# Editing a nanobody against the ParE toxin

The target is the ParE toxin of an Opitutae parDE type II toxin-antitoxin system: MRIILRREAEIELIAAAQYYESIRPGLGAAFLNEAENAFGALVQFPAQWRVIQANVRRGLLRRFPYAFYYWEKIPREELEILSISHSKRHPLYWISRHES

The starting binder is a 125-residue nanobody: QVQLVESGGGVVQTGDSLMLSCTVSGHTFGIFYMGWFRQTPRKQREFVAAISWRSGSTIYGNSVKGRFTVSRDNAKNMVYLRMNSLKPEDTAVYFCAVSEAYTLKRGAPESYDYWGQGTQVTVSS

Backbone model:
């Protein structure tokens, strides 16, 4: 099982890390490490988060108020991260990414 | 497509230091890991080091830990391998590799999607 990021999700991840780094040196790196730890858990337990729309699941980071949205790309045995956003953002703001 | 070009190889003496560079060109979004591997005629490809492109976290093969340092420059799309205290056993072709996916097996060659052509490092006794 492998985790890949949609380009929009990569942009969002980097923007969040830059934001946290601007608050305190090293906090952006901590955010990125937290995201990588969440991806490690997904590789082991890809269905641990409930489906919220169609075949897309919503996970939460432990230490940061951020959600990530993902789905399984069959038959490639890959999980694609469609988006990473603040947990209060509208839960379906990414929907057009999944349909394209 | 992603293209990788290694440079900095050469012939050095036991105890010397050497720095390898790997230039990444083409589409570079989605990179998770940059890795260094090495190969000798008698052995399978050996993991040397890897760095997470975004977080900068590193892992090393046991035979090089403490002597080699992997680093990256995201602005220049480069990854480096600084090799200190070189030994004849370090003689090999060194390959740069890129993974566009997260996996738990960062030291496995099959986890990497793109490979460079390699650069020769020869350590004389």
């Amino acid at each position: 099982m492998r985790i890949i990021l949609r380009r929009e999700a990569e942009i969002e991840l980097i923007a969040a890390a830059q934001y946290y780094e601007s608050i305190r040196p090293g906090l952006g790196a901590a955010f990125l490490n937290e995201a990588e730890n969440a991806f490690g858990a997904l590789v082991q337990f890809p269905a641990q988060w409930r489906v919220i729309q169609a075949n897309v699941r919503r996970g939460l980071l432990r230490r940061f108020p951020y959600a990530f949205y993902y789905w399984e790309k069959i038959p490639r045995e890959e999980l694609e991260i469609l988006s990473i956003s603040h947990s209060k953002r509208h839960p379906l703001y990414w929907i057009s990414r999944h349909e394209s | 497509q992603v293209q990788l070009v290694e440079s900095g190889g050469g012939v050095v003496q036991t105890g010397d230091s050497l720095m390898l560079s790997c230039t990444v060109s083409g589409h570079t979004f989605g990179i998770f890991y940059m890795g260094w591997f090495r190969q000798t005629p008698r052995k399978q490809r050996e993991f040397v080091a890897a760095i997470s492109w975004r977080s900068g976290s590193t892992i090393y093969g046991n035979s090089v830990k403490g002597r080699f340092t992997v680093s990256r420059d995201n602005a220049k799309n480069m990854v480096y391998l600084r090799m200190n205290s070189l030994k004849p056993e370090d003689t090999a072709v060194y390959f740069c590799a890129v993974s566009e996916a997260y996996t738990l097996k960062r030291g496995a060659p099959e986890s990497y999607d793109y490979w460079g052509q390699g650069t020769q490092v020869t350590v004389s006794s």

The site combines the target's N-terminal strand, around R2 to L5, with helical surface running from R7 to I14 and from L32 to Q44. It mixes hydrophobic side chains with charged ones such as R2, E10 and E36. All three of the binder's CDR loops touch it.

Every structure and effect on binding here is computed, not measured. Each step makes one change to the parent sequence, meaning the best design so far. Numbering runs sequentially along each chain, without an antibody scheme.

## Step 1: L104Y

In silico, L104Y should lower affinity for the target. The binder's L104, in CDR3, rests against target V43 and Q44, and with tyrosine there the complex cannot be placed reliably. A longer, rigid ring may fit this spot poorly, so leucine stays.

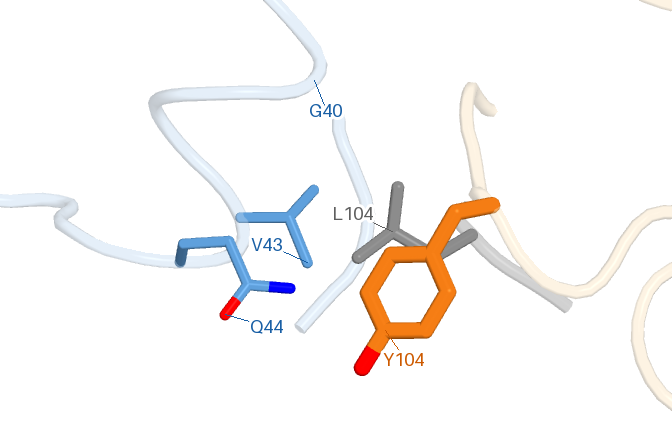
L104Y beside target G40, V43 and Q44, with the old side chain in gray, the new one in orange and target residues in blue. These views use one predicted model apiece and draw its polar contacts as dashes; the text follows the consensus of the predictions, so the two can differ.

## Step 2: F29Y

With F29Y, predicted affinity is roughly maintained. In CDR1, phenylalanine lies against target R7 and E10, while tyrosine keeps only R7. The added hydroxyl finds no evident partner, and the parent sequence keeps F29.

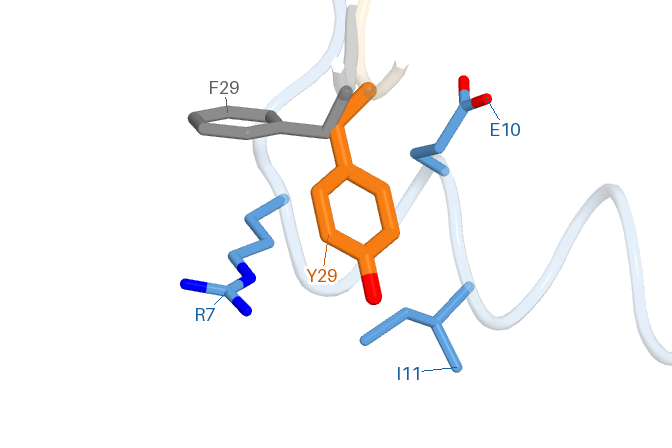
F29Y with target R7, E10 and I11.

## Step 3: Y102F

In this model, Y102F appears to leave the binder better at binding the target. This CDR3 residue makes a backbone-to-backbone hydrogen bond with target I3 and sets its ring against target F39, G40 and V43. Phenylalanine preserves all of that and also nestles against target I3 and E36. Shedding the hydroxyl probably lets the ring settle into a mostly nonpolar pocket. F102 is carried forward.

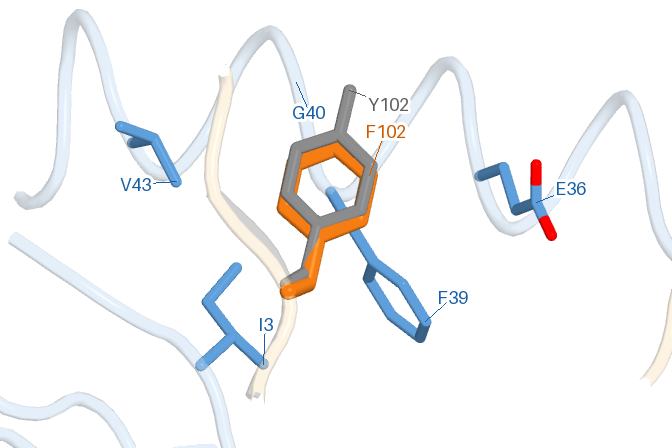
Y102F among target I3, E36, F39, G40 and V43.

## Step 4: G30N

For G30N, the computed verdict is strongly destabilizing for binding. G30 in CDR1 only grazes target E10 in the parent sequence, and the variant has no dependable binding geometry. So slight a contact hardly explains the loss, though the loop may need glycine's backbone freedom. G30 stays.

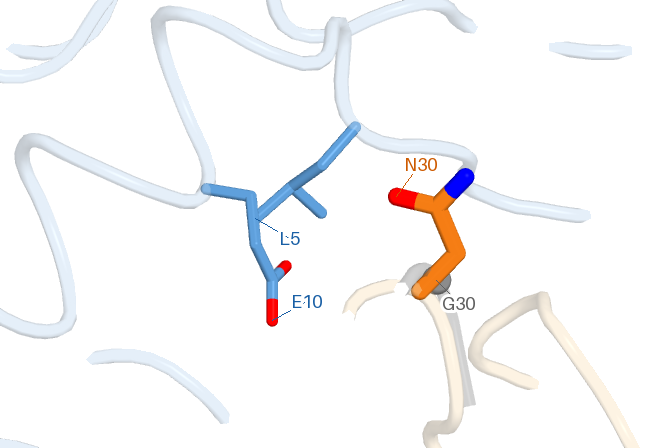
G30N near target L5 and E10.

## Step 5: F102V

Following F102V, the binder is predicted to bind much more weakly, and how it sits becomes uncertain. Valine is hydrophobic but short and branched near the backbone, so it probably cannot span the pocket from target I3 to V43 as the ring does. F102 stays.

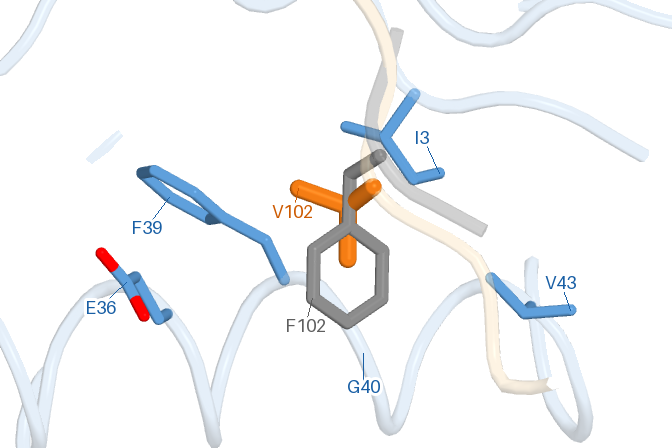
F102V with target I3, E36, F39, G40 and V43.

## Step 6: R54Y

R54Y is expected to make the binder more potent at binding the target. In CDR2, arginine forms a salt bridge with target E10 and leans on target L32. Tyrosine trades these for a hydrogen bond to E10 and close contact with target L5, E10 and L13. Next door, the binder's S55 gains a backbone hydrogen bond to target E36.

Covering the leucines while still giving the glutamate a partner seems worth more than the salt bridge. Y54 joins the parent sequence.

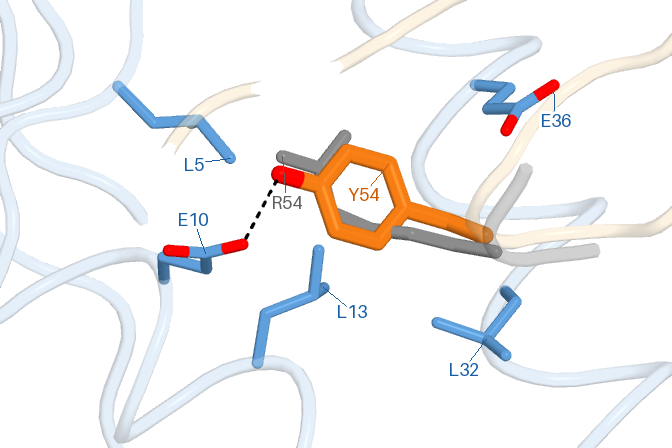
R54Y with target L5, E10, L13, L32 and E36.

## Step 7: G30F

G30F should lower affinity in silico. In the current parent sequence, the G30 backbone hydrogen-bonds to target E10. Phenylalanine replaces that bond with side-chain contact to target L5 and E10, and the binder's Y54 picks up target L32 and E36.

However, binder F29 loses target R7 and E10, and binder S52 loses its hydrogen bond to target E36. The ring appears to make room at its neighbors' expense, so glycine stays.

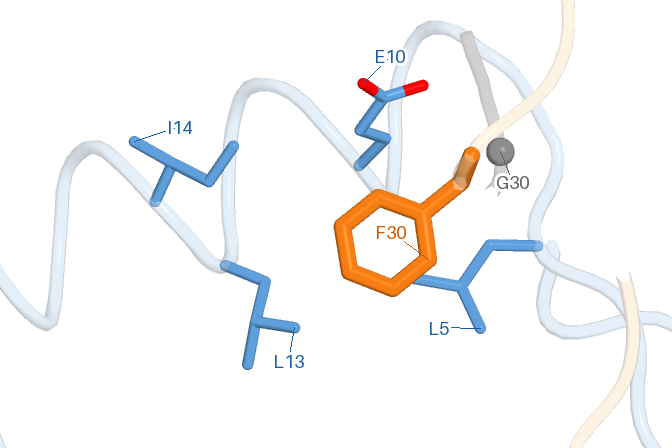
G30F near target L5, E10, L13 and I14.

## Step 8: A101L

With A101L, predicted affinity worsens sharply. The binder's A101 touches target R2, while the leucine variant has no trustworthy placement. Extra bulk might disturb the adjacent backbone pairing between binder F102 and target I3. Alanine is retained.

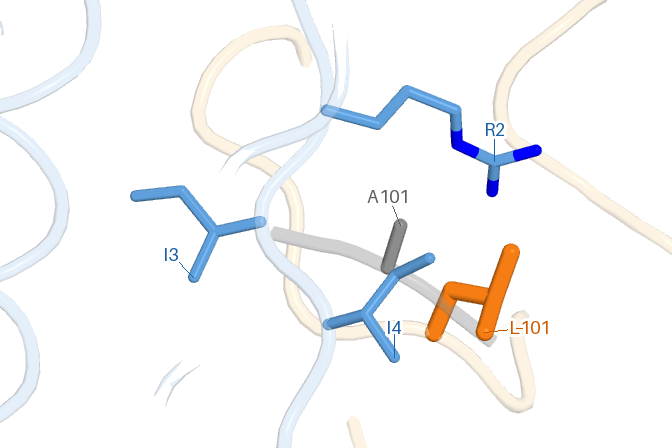
A101L beside target R2, I3 and I4.

## Step 9: Y54M

Y54M appears to leave the modelled binder worse at binding the target. Methionine keeps target L13 and reaches I14, but gives up target L5 and E10, including the hydrogen bond. Binder S55 also loses its backbone bond to target E36. A flexible hydrophobic chain seems to do only part of tyrosine's job, and Y54 stays.

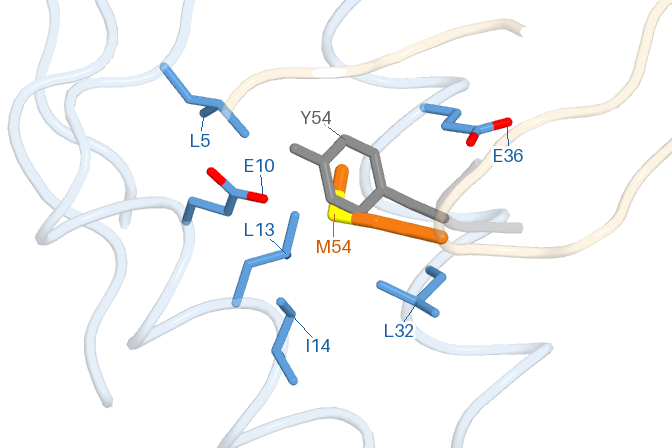
Y54M with target L5, E10, L13, I14, L32 and E36.

## Step 10: F102E

F102E is predicted to be highly destabilizing for binding. Glutamate keeps the backbone bond and contact with target I3, but loses target F39, G40 and V43 and brings a negative charge close to target E36. Binder F29 also slips off target E10, and binder S55 loses its backbone bond to E36. Repulsion probably compounds the lost hydrophobic contact. The change is dropped.

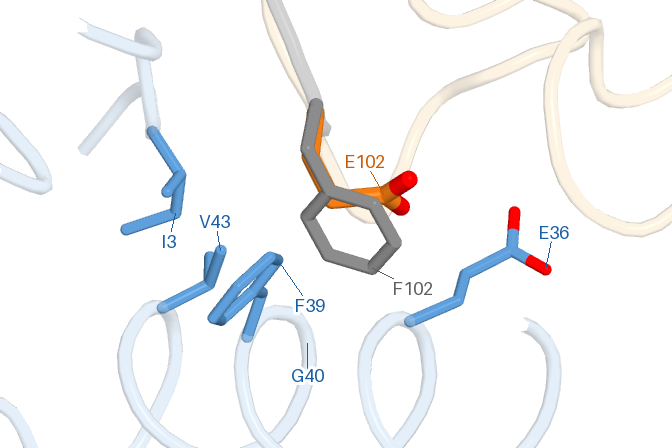
F102E among target I3, E36, F39, G40 and V43.

## Step 11: W53R

After W53R, the binder is expected to bind more strongly. The CDR2 tryptophan has no consistent contact with the target, whereas arginine forms a salt bridge with target E10. Binder F32 also gains contact with target E36, and binder Y54 with target I14.

E10 thus regains the kind of charged partner it lost in step 6, now with the tyrosine alongside, which plausibly explains the gain. R53 is carried forward.

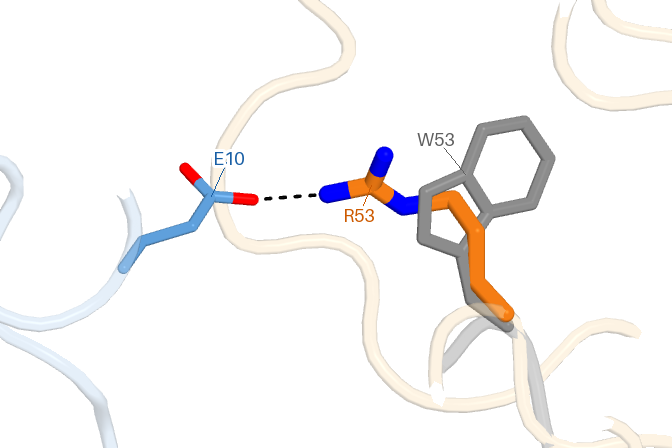
W53R with target E10.

## Step 12: D113R

D113R renders the binder far less potent in the prediction, with no clear binding arrangement. The binder's D113, in CDR3, forms a salt bridge with target R2. Reversing the charge removes that attraction and would likely set two arginines against each other. D113 stays.

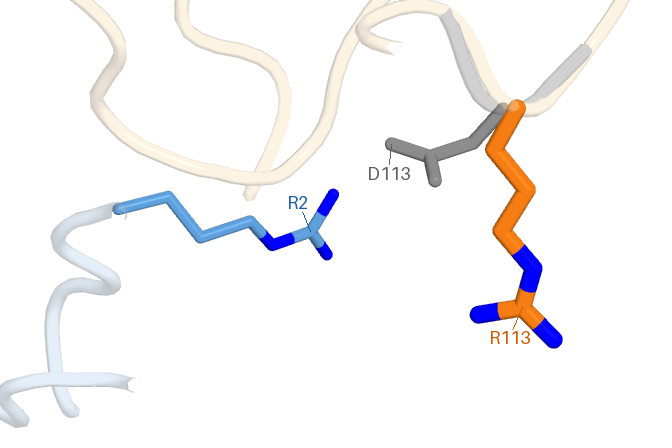
D113R near target R2, with the variant laid onto the parent's pose.

## Step 13: F102L

In silico, F102L should greatly lower affinity. Leucine keeps the backbone bond to target I3 and touches target I3, F39 and G40, but misses E36 and V43. Elsewhere, binder F32 loses target F39, binder Y54 loses target I14, and binder S55 loses target L32. Taken with valine and glutamate, this suggests the pocket needs a broad, flat ring. F102 remains.

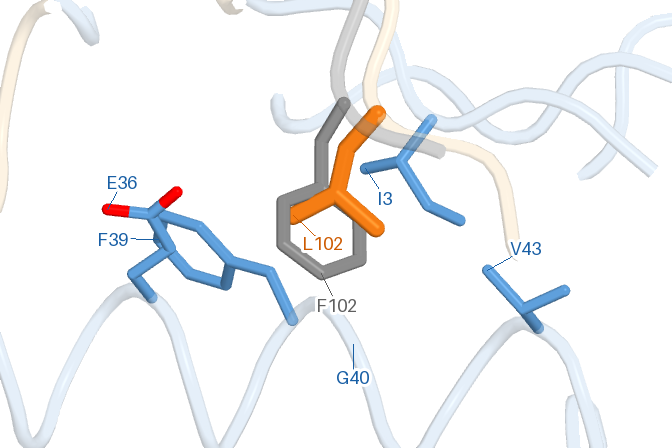
F102L with target I3, E36, F39, G40 and V43.

## Step 14: Y54H

With Y54H, computed affinity worsens. Histidine retains the hydrogen bond to target E10 and contact with target E10, L13 and I14, but swaps target L5 for L32. The smaller, more polar ring may cover this patch less well. Of the residues tried here, only tyrosine both reaches L5 and hydrogen-bonds to E10, and it stays.

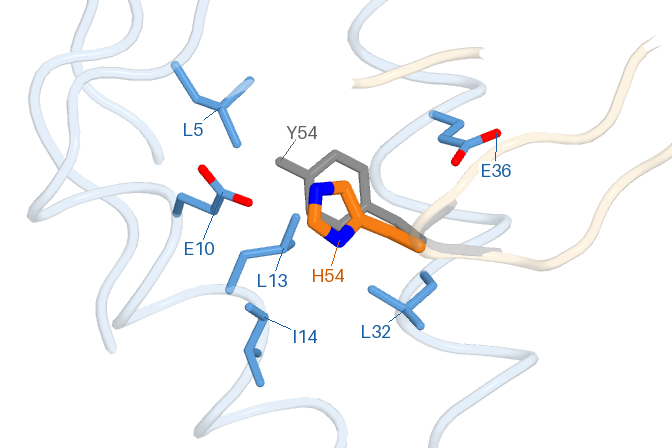
Y54H with target L5, E10, L13, I14, L32 and E36.

## Step 15: S52G

In this model, S52G appears to leave the binder worse at binding. The CDR2 serine's hydrogen bond to target E36 disappears, and glycine makes no lasting contact. Binder S57 bonds to E36 instead, but binder F32 loses target E36, and binder S55 loses target L32 and N33. The serine may help hold the loop in position, and it is kept.

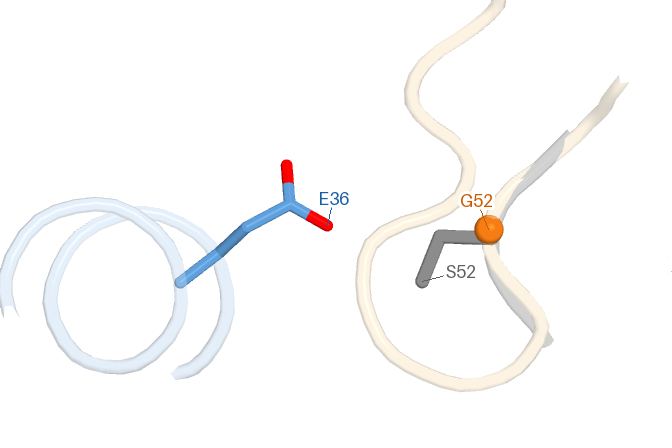
S52G near target E36.

## Step 16: A101L

For A101L, now on a parent sequence carrying R53, the predicted verdict is again strongly destabilizing. Alanine's contact with target R2 gives way to a complex that cannot be modelled with confidence. The added salt bridge in CDR2 does not appear to make up for it, so A101 stays.

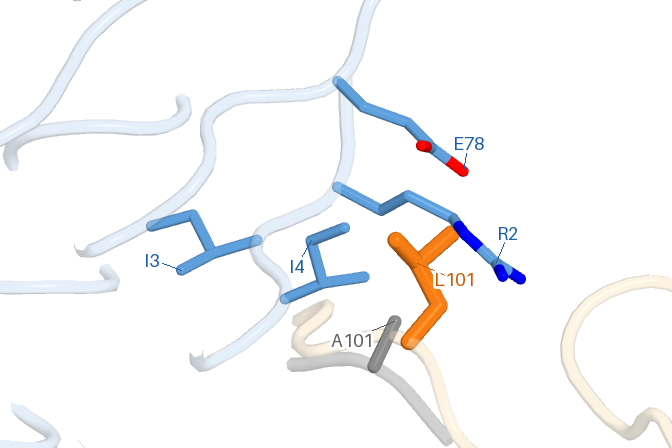
A101L near target R2, I3, I4 and E78, with the variant laid onto the parent's pose.

## Step 17: S57T

Following S57T, the binder is predicted to bind about as strongly as before. This CDR2 serine only brushes target N33 and E36, while threonine hydrogen-bonds to N33. A bond at the interface's edge may gain little over bonding to water. The parent sequence keeps S57.

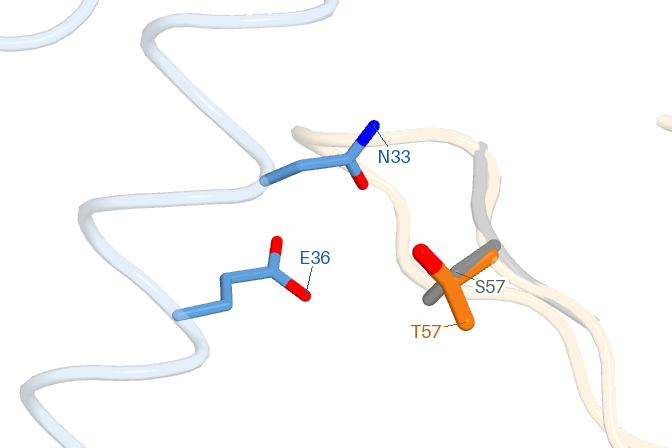
S57T beside target N33 and E36.

## The final design

The best design carries W53R/R54Y/Y102F. It is predicted to bind far better than the starting nanobody, through a confidently modelled interface.

Its sequence is: QVQLVESGGGVVQTGDSLMLSCTVSGHTFGIFYMGWFRQTPRKQREFVAAISRYSGSTIYGNSVKGRFTVSRDNAKNMVYLRMNSLKPEDTAVYFCAVSEAFTLKRGAPESYDYWGQGTQVTVSS

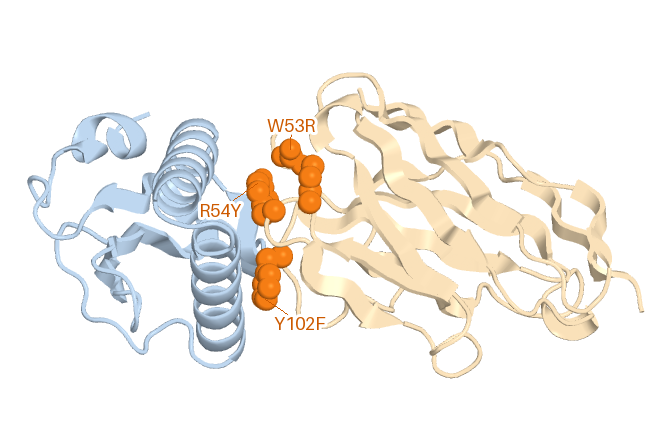
The final complex, with the target in pale blue, the binder in pale orange and the side chains that differ from the start as orange spheres.

## What this target wants from a binder

The predictions favor phenylalanine at binder position 102, pairing its backbone with target I3 and filling the pocket by target F39, G40 and V43. Tyrosine serves less well, and valine, leucine and glutamate far less. Around it, they favor a small alanine at 101, leucine at 104 against target V43 and Q44, and aspartate at 113 opposite target R2.

At target E10, they favor arginine at binder position 53 for the salt bridge and tyrosine at 54 to hydrogen-bond while covering target L5, L13 and I14. Glycine at binder position 30 adds a backbone bond to E10, and either phenylalanine or tyrosine at 29 can lie against target R7. Target E36 is met by binder serines 52 and 55, while binder F32 contacts target L5, E36 and F39. Only the serine at 52 was tested among these.

The predictions argue against added bulk at binder positions 30, 101 and 104, against removing the hydroxyl at 52, and against like charges facing target R2 or E36.